A nanobody against a DUF309 domain protein

A protein surface that mixes hydrocarbon with charge poses a double problem. A binder must cover the nonpolar groups closely enough to displace water, yet any polar group it buries needs a new partner. The site considered here, on the DUF309 domain-containing protein from a Marinimicrobia bacterium, is such a surface: its helices and loops set phenylalanine and leucine side chains among acidic and basic residues and exposed backbone.

The target sequence is: MKLKSEILDKDDLIQEDLFLRGVKAFNERDFFEAHELWEELWSEYNLSDRIFVQGMIQAAVGFYHLFTDNLKGAKSLIQKSLNKLHNGSETIQWSKIHRNIDVEAFVKRLNICLEKLMVISDCSEFNLELVPSIVFTSKSNDG

The binder is a nanobody (VHH), with the starting sequence: EVQLVESGGGLVQAGGSLRLSCVASGITLDKGASAWYRQPPGNERDWVATILLGSIIYADSVKGRFTVSRDNAKNTLYLQMNSLEPEDTATYYCWDYKHRIWGQGTLVTVSS

Computed backbone of the complex, before any changes:
Amino acid sequence: MKLKSEILDKDDLIQEDLFLRGVKAFNERDFFEAHELWEELWSEYNLSDRIFVQGMIQAAVGFYHLFTDNLKGAKSLIQKSLNKLHNGSETIQWSKIHRNIDVEAFVKRLNICLEKLMVISDCSEFNLELVPSIVFTSKSNDG
Amino acid sequence: EVQLVESGGGLVQAGGSLRLSCVASGITLDKGASAWYRQPPGNERDWVATILLGSIIYADSVKGRFTVSRDNAKNTLYLQMNSLEPEDTATYYCWDYKHRIWGQGTLVTVSS
Repeated sequence: MKLKSEILDKDDLIQEDLFLRGVKAFNERDFFEAHELWEELWSEYNLSDRIFVQGMIQAAVGFYHLFTDNLKGAKSLIQKSLNKLHNGSETIQWSKIHRNIDVEAFVKRLNICLEKLMVISDCSEFNLELVPSIVFTSKSNDG
Repeated sequence: EVQLVESGGGLVQAGGSLRLSCVASGITLDKGASAWYRQPPGNERDWVATILLGSIIYADSVKGRFTVSRDNAKNTLYLQMNSLEPEDTATYYCWDYKHRIWGQGTLVTVSS
């Protein structure tokens, strides 16, 4: 008697697959692919967390710009990503863990990246070890 | 006309070393980031390392064992692989971020 639940969840499975493939691409430093997968997710589905996904897209585009020698684009998109992921407050608008990833850690690293981007004059001056990886966690909530 | 050509793969015993090369033509490697990726048999492509002039970052699984370098005069990217393990068995690919092109790959087989 599992047929009904499998049919009901098909769109959710596709959406989850797009998100997770984007995370894999991002962590493999294929930022163009990450942005394409998440943009498909964002444009083709009605998401309750569209702003979060858009913030992730903008992070990917920011690092794509960094890796393709566009410092201005990198600064702009990382700032836009930060604005969406923590809504301009000192607290993250999203819970510290969202979609099973550690959003708090990711945002902290994006802030460090932006600070460094603001003080360099060329992309080759950027320390690539600062580029974040997205970390999954087994504790998506405490509630 | 734009091309990346990898070479230097082969069969090696665990604990051994190999040096891979990626020669670029039609583009200049030093104008953006370049990377090494690998695809284990029957698995998806995995990131190995990225170099942008002045900085290099490695995947955790290869850090301390692999070294990336670039010779701009030869327009060539290198991957020095030491302390090889069977899980390093894969086809290794060179990638250019700006032009979004792959080489044909070079097979590395590490036997136990």

Residues are numbered sequentially along each chain, not by an antibody convention. All structures and all shifts in binding described here come from computation, not experiment.

At the start, all three binding loops of the nanobody meet the target. A33 in CDR1 makes a backbone-to-backbone hydrogen bond with target F67. CDR2 lies against target F67, C123, S124, L128 and E129, while CDR3 reaches target R29, F32 and F67. The framework adds contacts with target K24, E28 and R29. Each step makes one change to the parent, the best design so far, and is judged against it.

Step 1. K98L, in CDR3, is predicted to boost binding. The lysine only grazes target T68, whereas the leucine packs against it. Threonine carries a methyl group as well as a hydroxyl, so a compact nonpolar neighbour may suit it, at least in this parent. The change is carried forward.

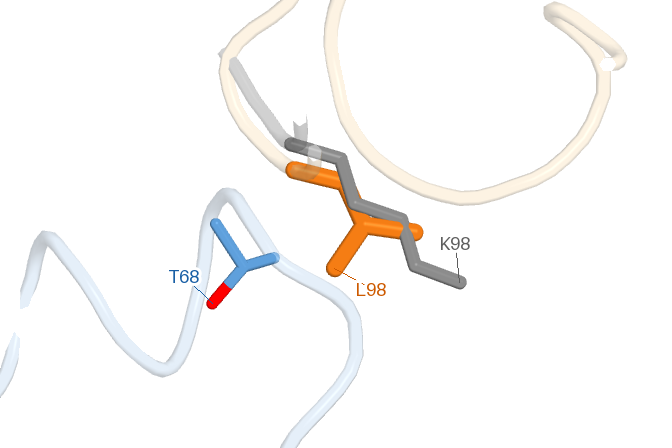
K98L beside target T68, with the old side chain in gray, the new one in orange and the target in blue. Only one of the repeated predictions is pictured each time, with dashes for its possible hydrogen bonds; some don't hold up in repeat predictions, and the text doesn't count them.

Step 2. With I56T, in CDR2, predicted affinity increases. The isoleucine sits at the margin of the interface, just brushing target E129, and the threonine makes similarly light contact with target L128 and E129. So small a difference does not explain the gain, although a smaller, more polar side chain may be better suited to a rim position. T56 becomes part of the parent.

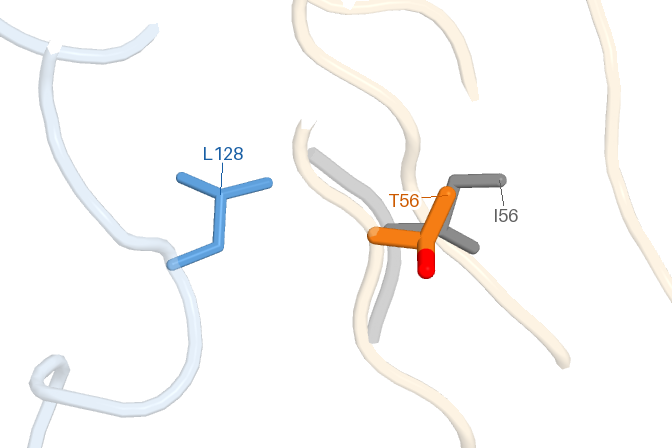
I56T, shown with target L128.

Step 3. The CDR2 variant S55Y is expected to be a much weaker binder. The serine rests against target L128 and forms a hydrogen bond to its backbone. The tyrosine spreads over target S124, E125, F126, N127 and L128, but the hydrogen bond is lost. Its hydroxyl lies much farther from the main chain than that of serine, and the broader contact apparently cannot make up for a short, well-placed polar link. The parent keeps S55.

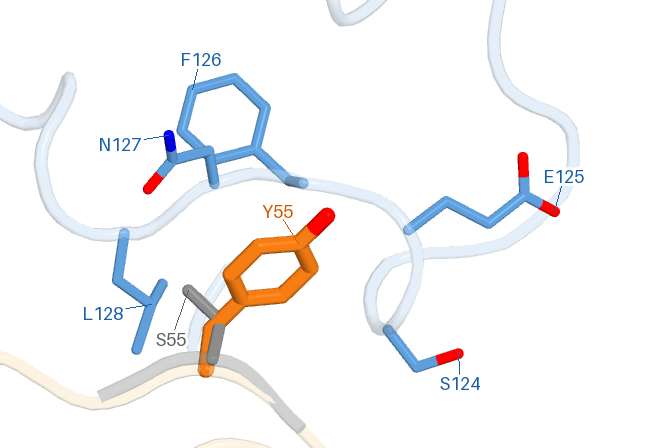
S55Y, shown with the target stretch from S124 to L128.

Step 4. I51L, also in CDR2, is predicted to diminish binding sharply. Both isomers make only glancing contact with target L128, so the contacts offer no explanation. One possibility is that moving the branch away from the beta carbon disturbs the way this residue supports the loop. The change is dropped.

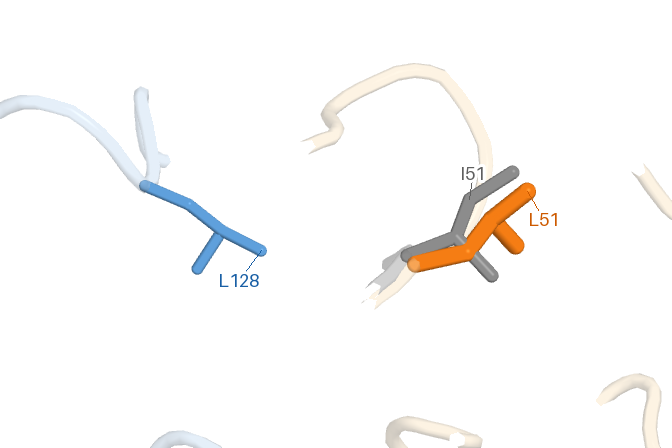
I51L, shown with target L128.

Step 5. Predicted binding is greatly reduced by Y97L in CDR3. In the parent, the tyrosine hydrogen-bonds to the backbone of target R29 and packs against target F67. The variant cannot be placed on the target with confidence, so its contacts are unknown. Leucine is hydrophobic but has neither a ring nor a hydroxyl, which suggests that nonpolar character alone is insufficient here. Y97 stays.

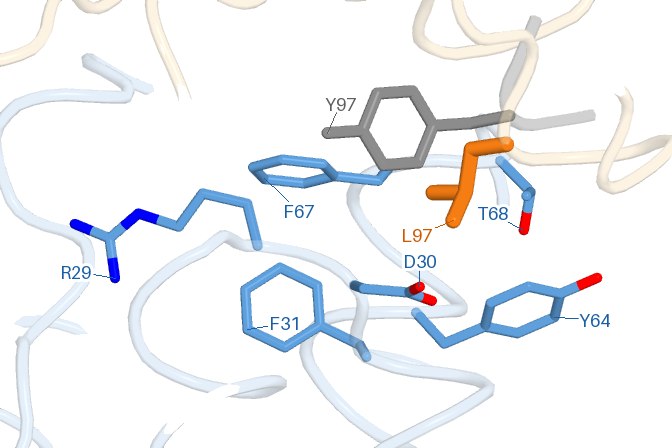
Y97L, shown with target R29, D30, F31, Y64, F67 and T68.

Step 6. T50L, at the beginning of CDR2, is predicted to be very harmful. The threonine lies against target F67, and the leucine keeps that contact while also reaching target L128. More nonpolar contact might look favorable, so the contacts alone do not account for the loss. The space may fit a short, beta-branched residue better, or the threonine hydroxyl may help to organize the binder itself. The parent retains T50.

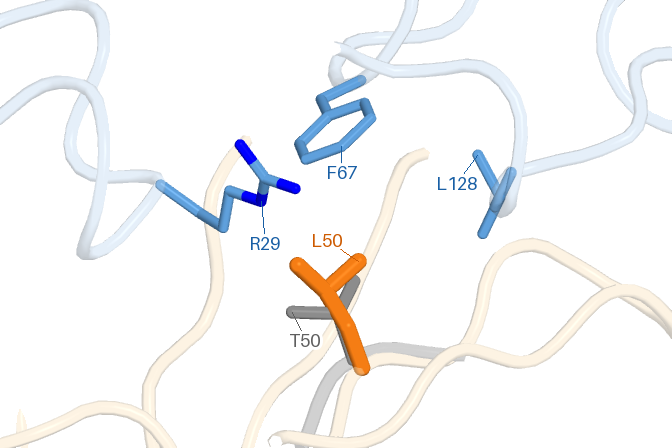
T50L, shown with target R29, F67 and L128.

Step 7. With Y97S in CDR3, predicted affinity decreases steeply. No reliable binding geometry emerges for the variant. Serine preserves a hydroxyl, but it is probably too short to reach the backbone of target R29 as tyrosine does, and it has no ring to lay against target F67. A hydroxyl alone thus appears insufficient too, and the change is set aside.

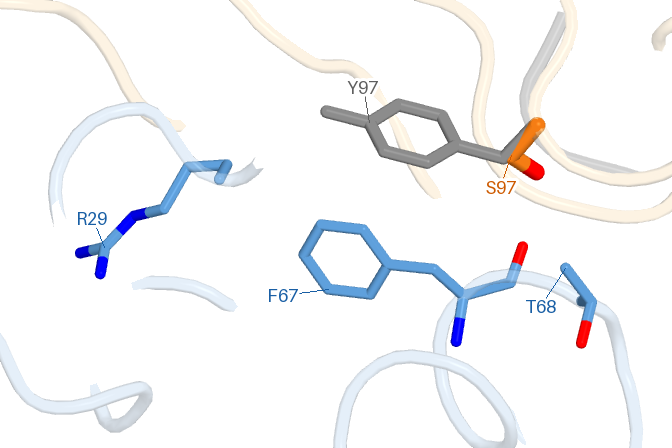
Y97S laid onto the parent's pose, with target R29, F67 and T68.

Step 8. T50D, in CDR2, is expected to give a far weaker binder. The threonine packs against target F67, while the aspartate variant has no dependable modelled position. A carboxylate next to that phenyl ring would probably shed water without gaining a charged partner. Taken with step 6, this suggests that both size and charge matter at position 50, which remains threonine.

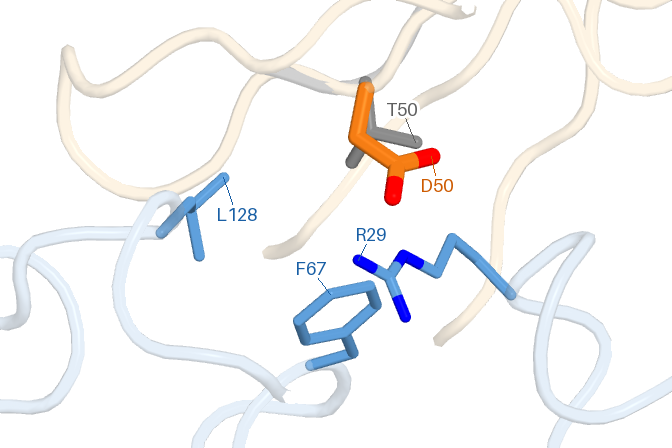
T50D laid onto the parent's pose, with target R29, F67 and L128.

Step 9. R100D, in CDR3, is predicted to diminish binding severely. The arginine lies against target F32, and the model of the variant complex is too uncertain to assign contacts. Arginine's long chain and flat, cationic end are well suited to an aromatic neighbour. Aspartate is both short and anionic, so lost reach, reversed charge or both could be responsible. R100 is retained.

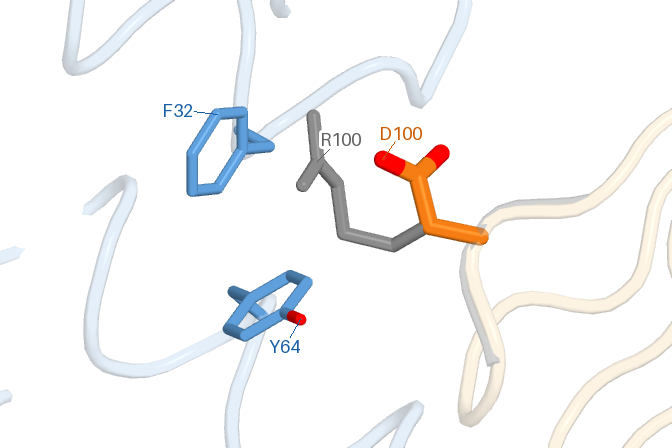
R100D laid onto the parent's pose, with target F32 and Y64.

Step 10. The CDR3 change Y97I is predicted to be strongly harmful. As with leucine and serine at this position, no trustworthy arrangement of the complex is found. All three results fit the inference that tyrosine serves by doing two jobs at once, covering target F67 and bonding to the backbone of target R29. The parent is left as it is.

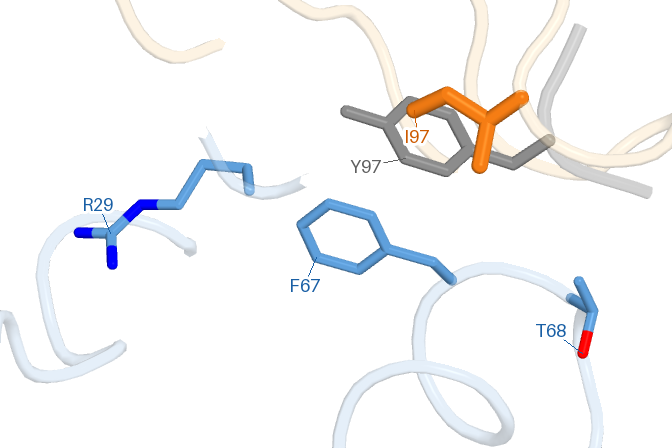
Y97I, shown with target R29, F67 and T68.

Step 11. Predicted binding is improved by I57S in CDR2. The serine packs against target L128, as the isoleucine does in the parent, and binder T50 now reaches L128 as well. Removing bulk may let this part of the nanobody settle closer to the target. Position 50 thereby gains the partner it had in step 6, but without a larger side chain. S57 is carried forward.

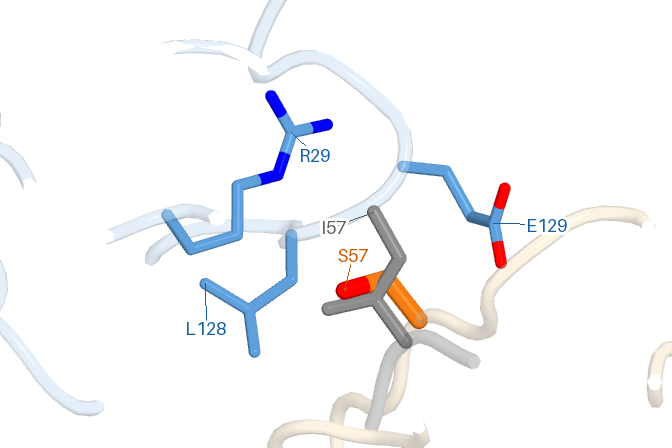
I57S, shown with target R29, L128 and E129.

Step 12. With L52V in CDR2, predicted affinity decreases. The leucine touches target C123, S124 and L128. Valine, shorter by one carbon, keeps S124 and L128 but loses C123. The extra length seems to be needed to cover this largely nonpolar patch, and L52 stays in the parent.

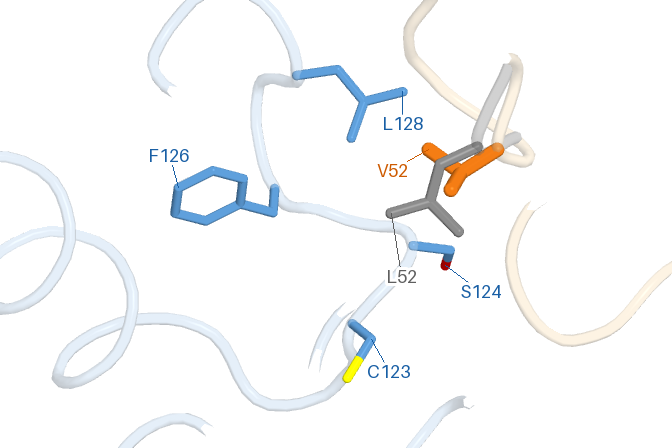
L52V, shown with target C123, S124, F126 and L128.

Step 13. The CDR2 variant L53G is expected to be a stronger binder. The leucine rests on target S124, which the glycine scarcely reaches, but neighbouring binder L52 gains a contact with target L66. A leucine against a small polar residue probably contributes little, and the backbone freedom of glycine may allow L52 to seat more fully. G53 joins the parent.

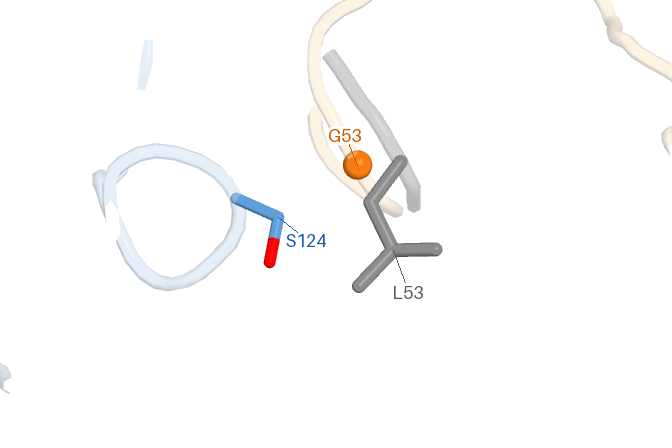
L53G, shown with target S124.

Step 14. Predicted binding is essentially unchanged by I51V in CDR2. Valine, like isoleucine, only skims target L128. Both branch at the beta carbon, unlike the leucine of step 4, which supports the idea that shape near the backbone matters more here than contact with the target. With no clear gain, the parent keeps I51.

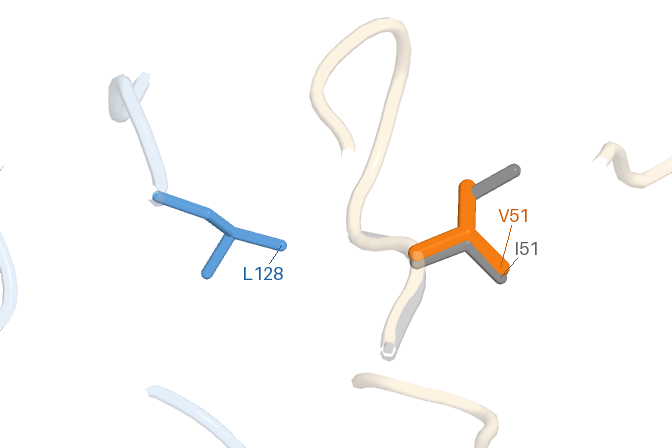
I51V, shown with target L128.

Step 15. L98K, which restores the original CDR3 residue, is predicted to be harmless, with binding about the same. The leucine's packing against target T68 gives way to a salt bridge between the lysine and target D69. The lysine of step 1 lacks that bridge, which may be why leucine has the advantage there and only draws level here. The worth of a residue evidently can depend on the rest of the design. L98 is retained.

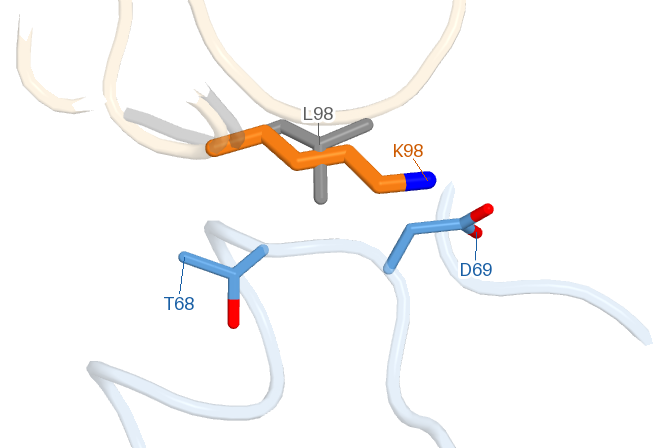
L98K, shown with target T68 and D69.

The best design is the one reached in step 13. It carries L53G, I56T, I57S and K98L, and is expected to be a much stronger binder than the starting nanobody.

Its sequence is: EVQLVESGGGLVQAGGSLRLSCVASGITLDKGASAWYRQPPGNERDWVATILGGSTSYADSVKGRFTVSRDNAKNTLYLQMNSLEPEDTATYYCWDYLHRIWGQGTLVTVSS

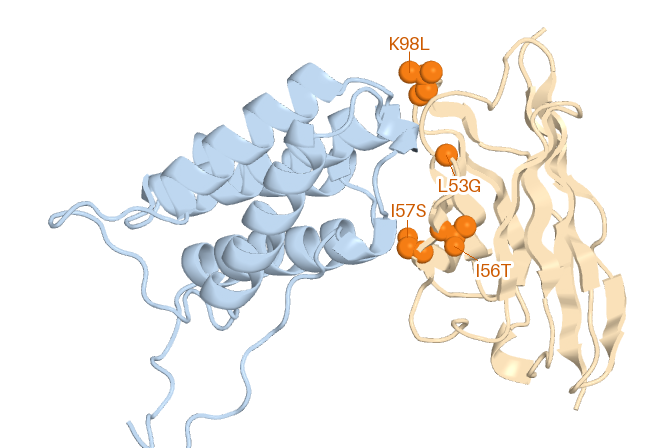
The whole final complex, with the target in pale blue, the binder in pale orange and the side chains that differ from the start as orange spheres.

The final interface is modelled with confidence and is organized around target F67 and L128. Binder A33, T50 and Y97 pack against F67, while binder T50, L52, S55 and S57 gather around L128. Hydrogen bonds from binder A33, Y37, S55 and Y97 to the target backbone accompany this packing. Binder A33, Y37 and W47 keep their hold on the target from the starting model to the final one, but no step tests their importance.

In CDR3, the predictions favor tyrosine at position 97, with both ring and hydroxyl, and arginine over aspartate at 100, beside target F32. Position 98 accepts either a leucine against target T68 or a lysine that can pair with target D69. In CDR2, they favor a small, uncharged threonine at 50, a beta-branched residue at 51, the full reach of leucine at 52 and a short hydrogen-bonding serine at 55. Around these, glycine at 53, threonine at 56 and serine at 57 are preferred to large aliphatic side chains. The predictions argue against aspartate beside the target's phenylalanines, against shortening binder L52 or Y97, and against added bulk at 50 or 55, even when the larger residue touches more of the target.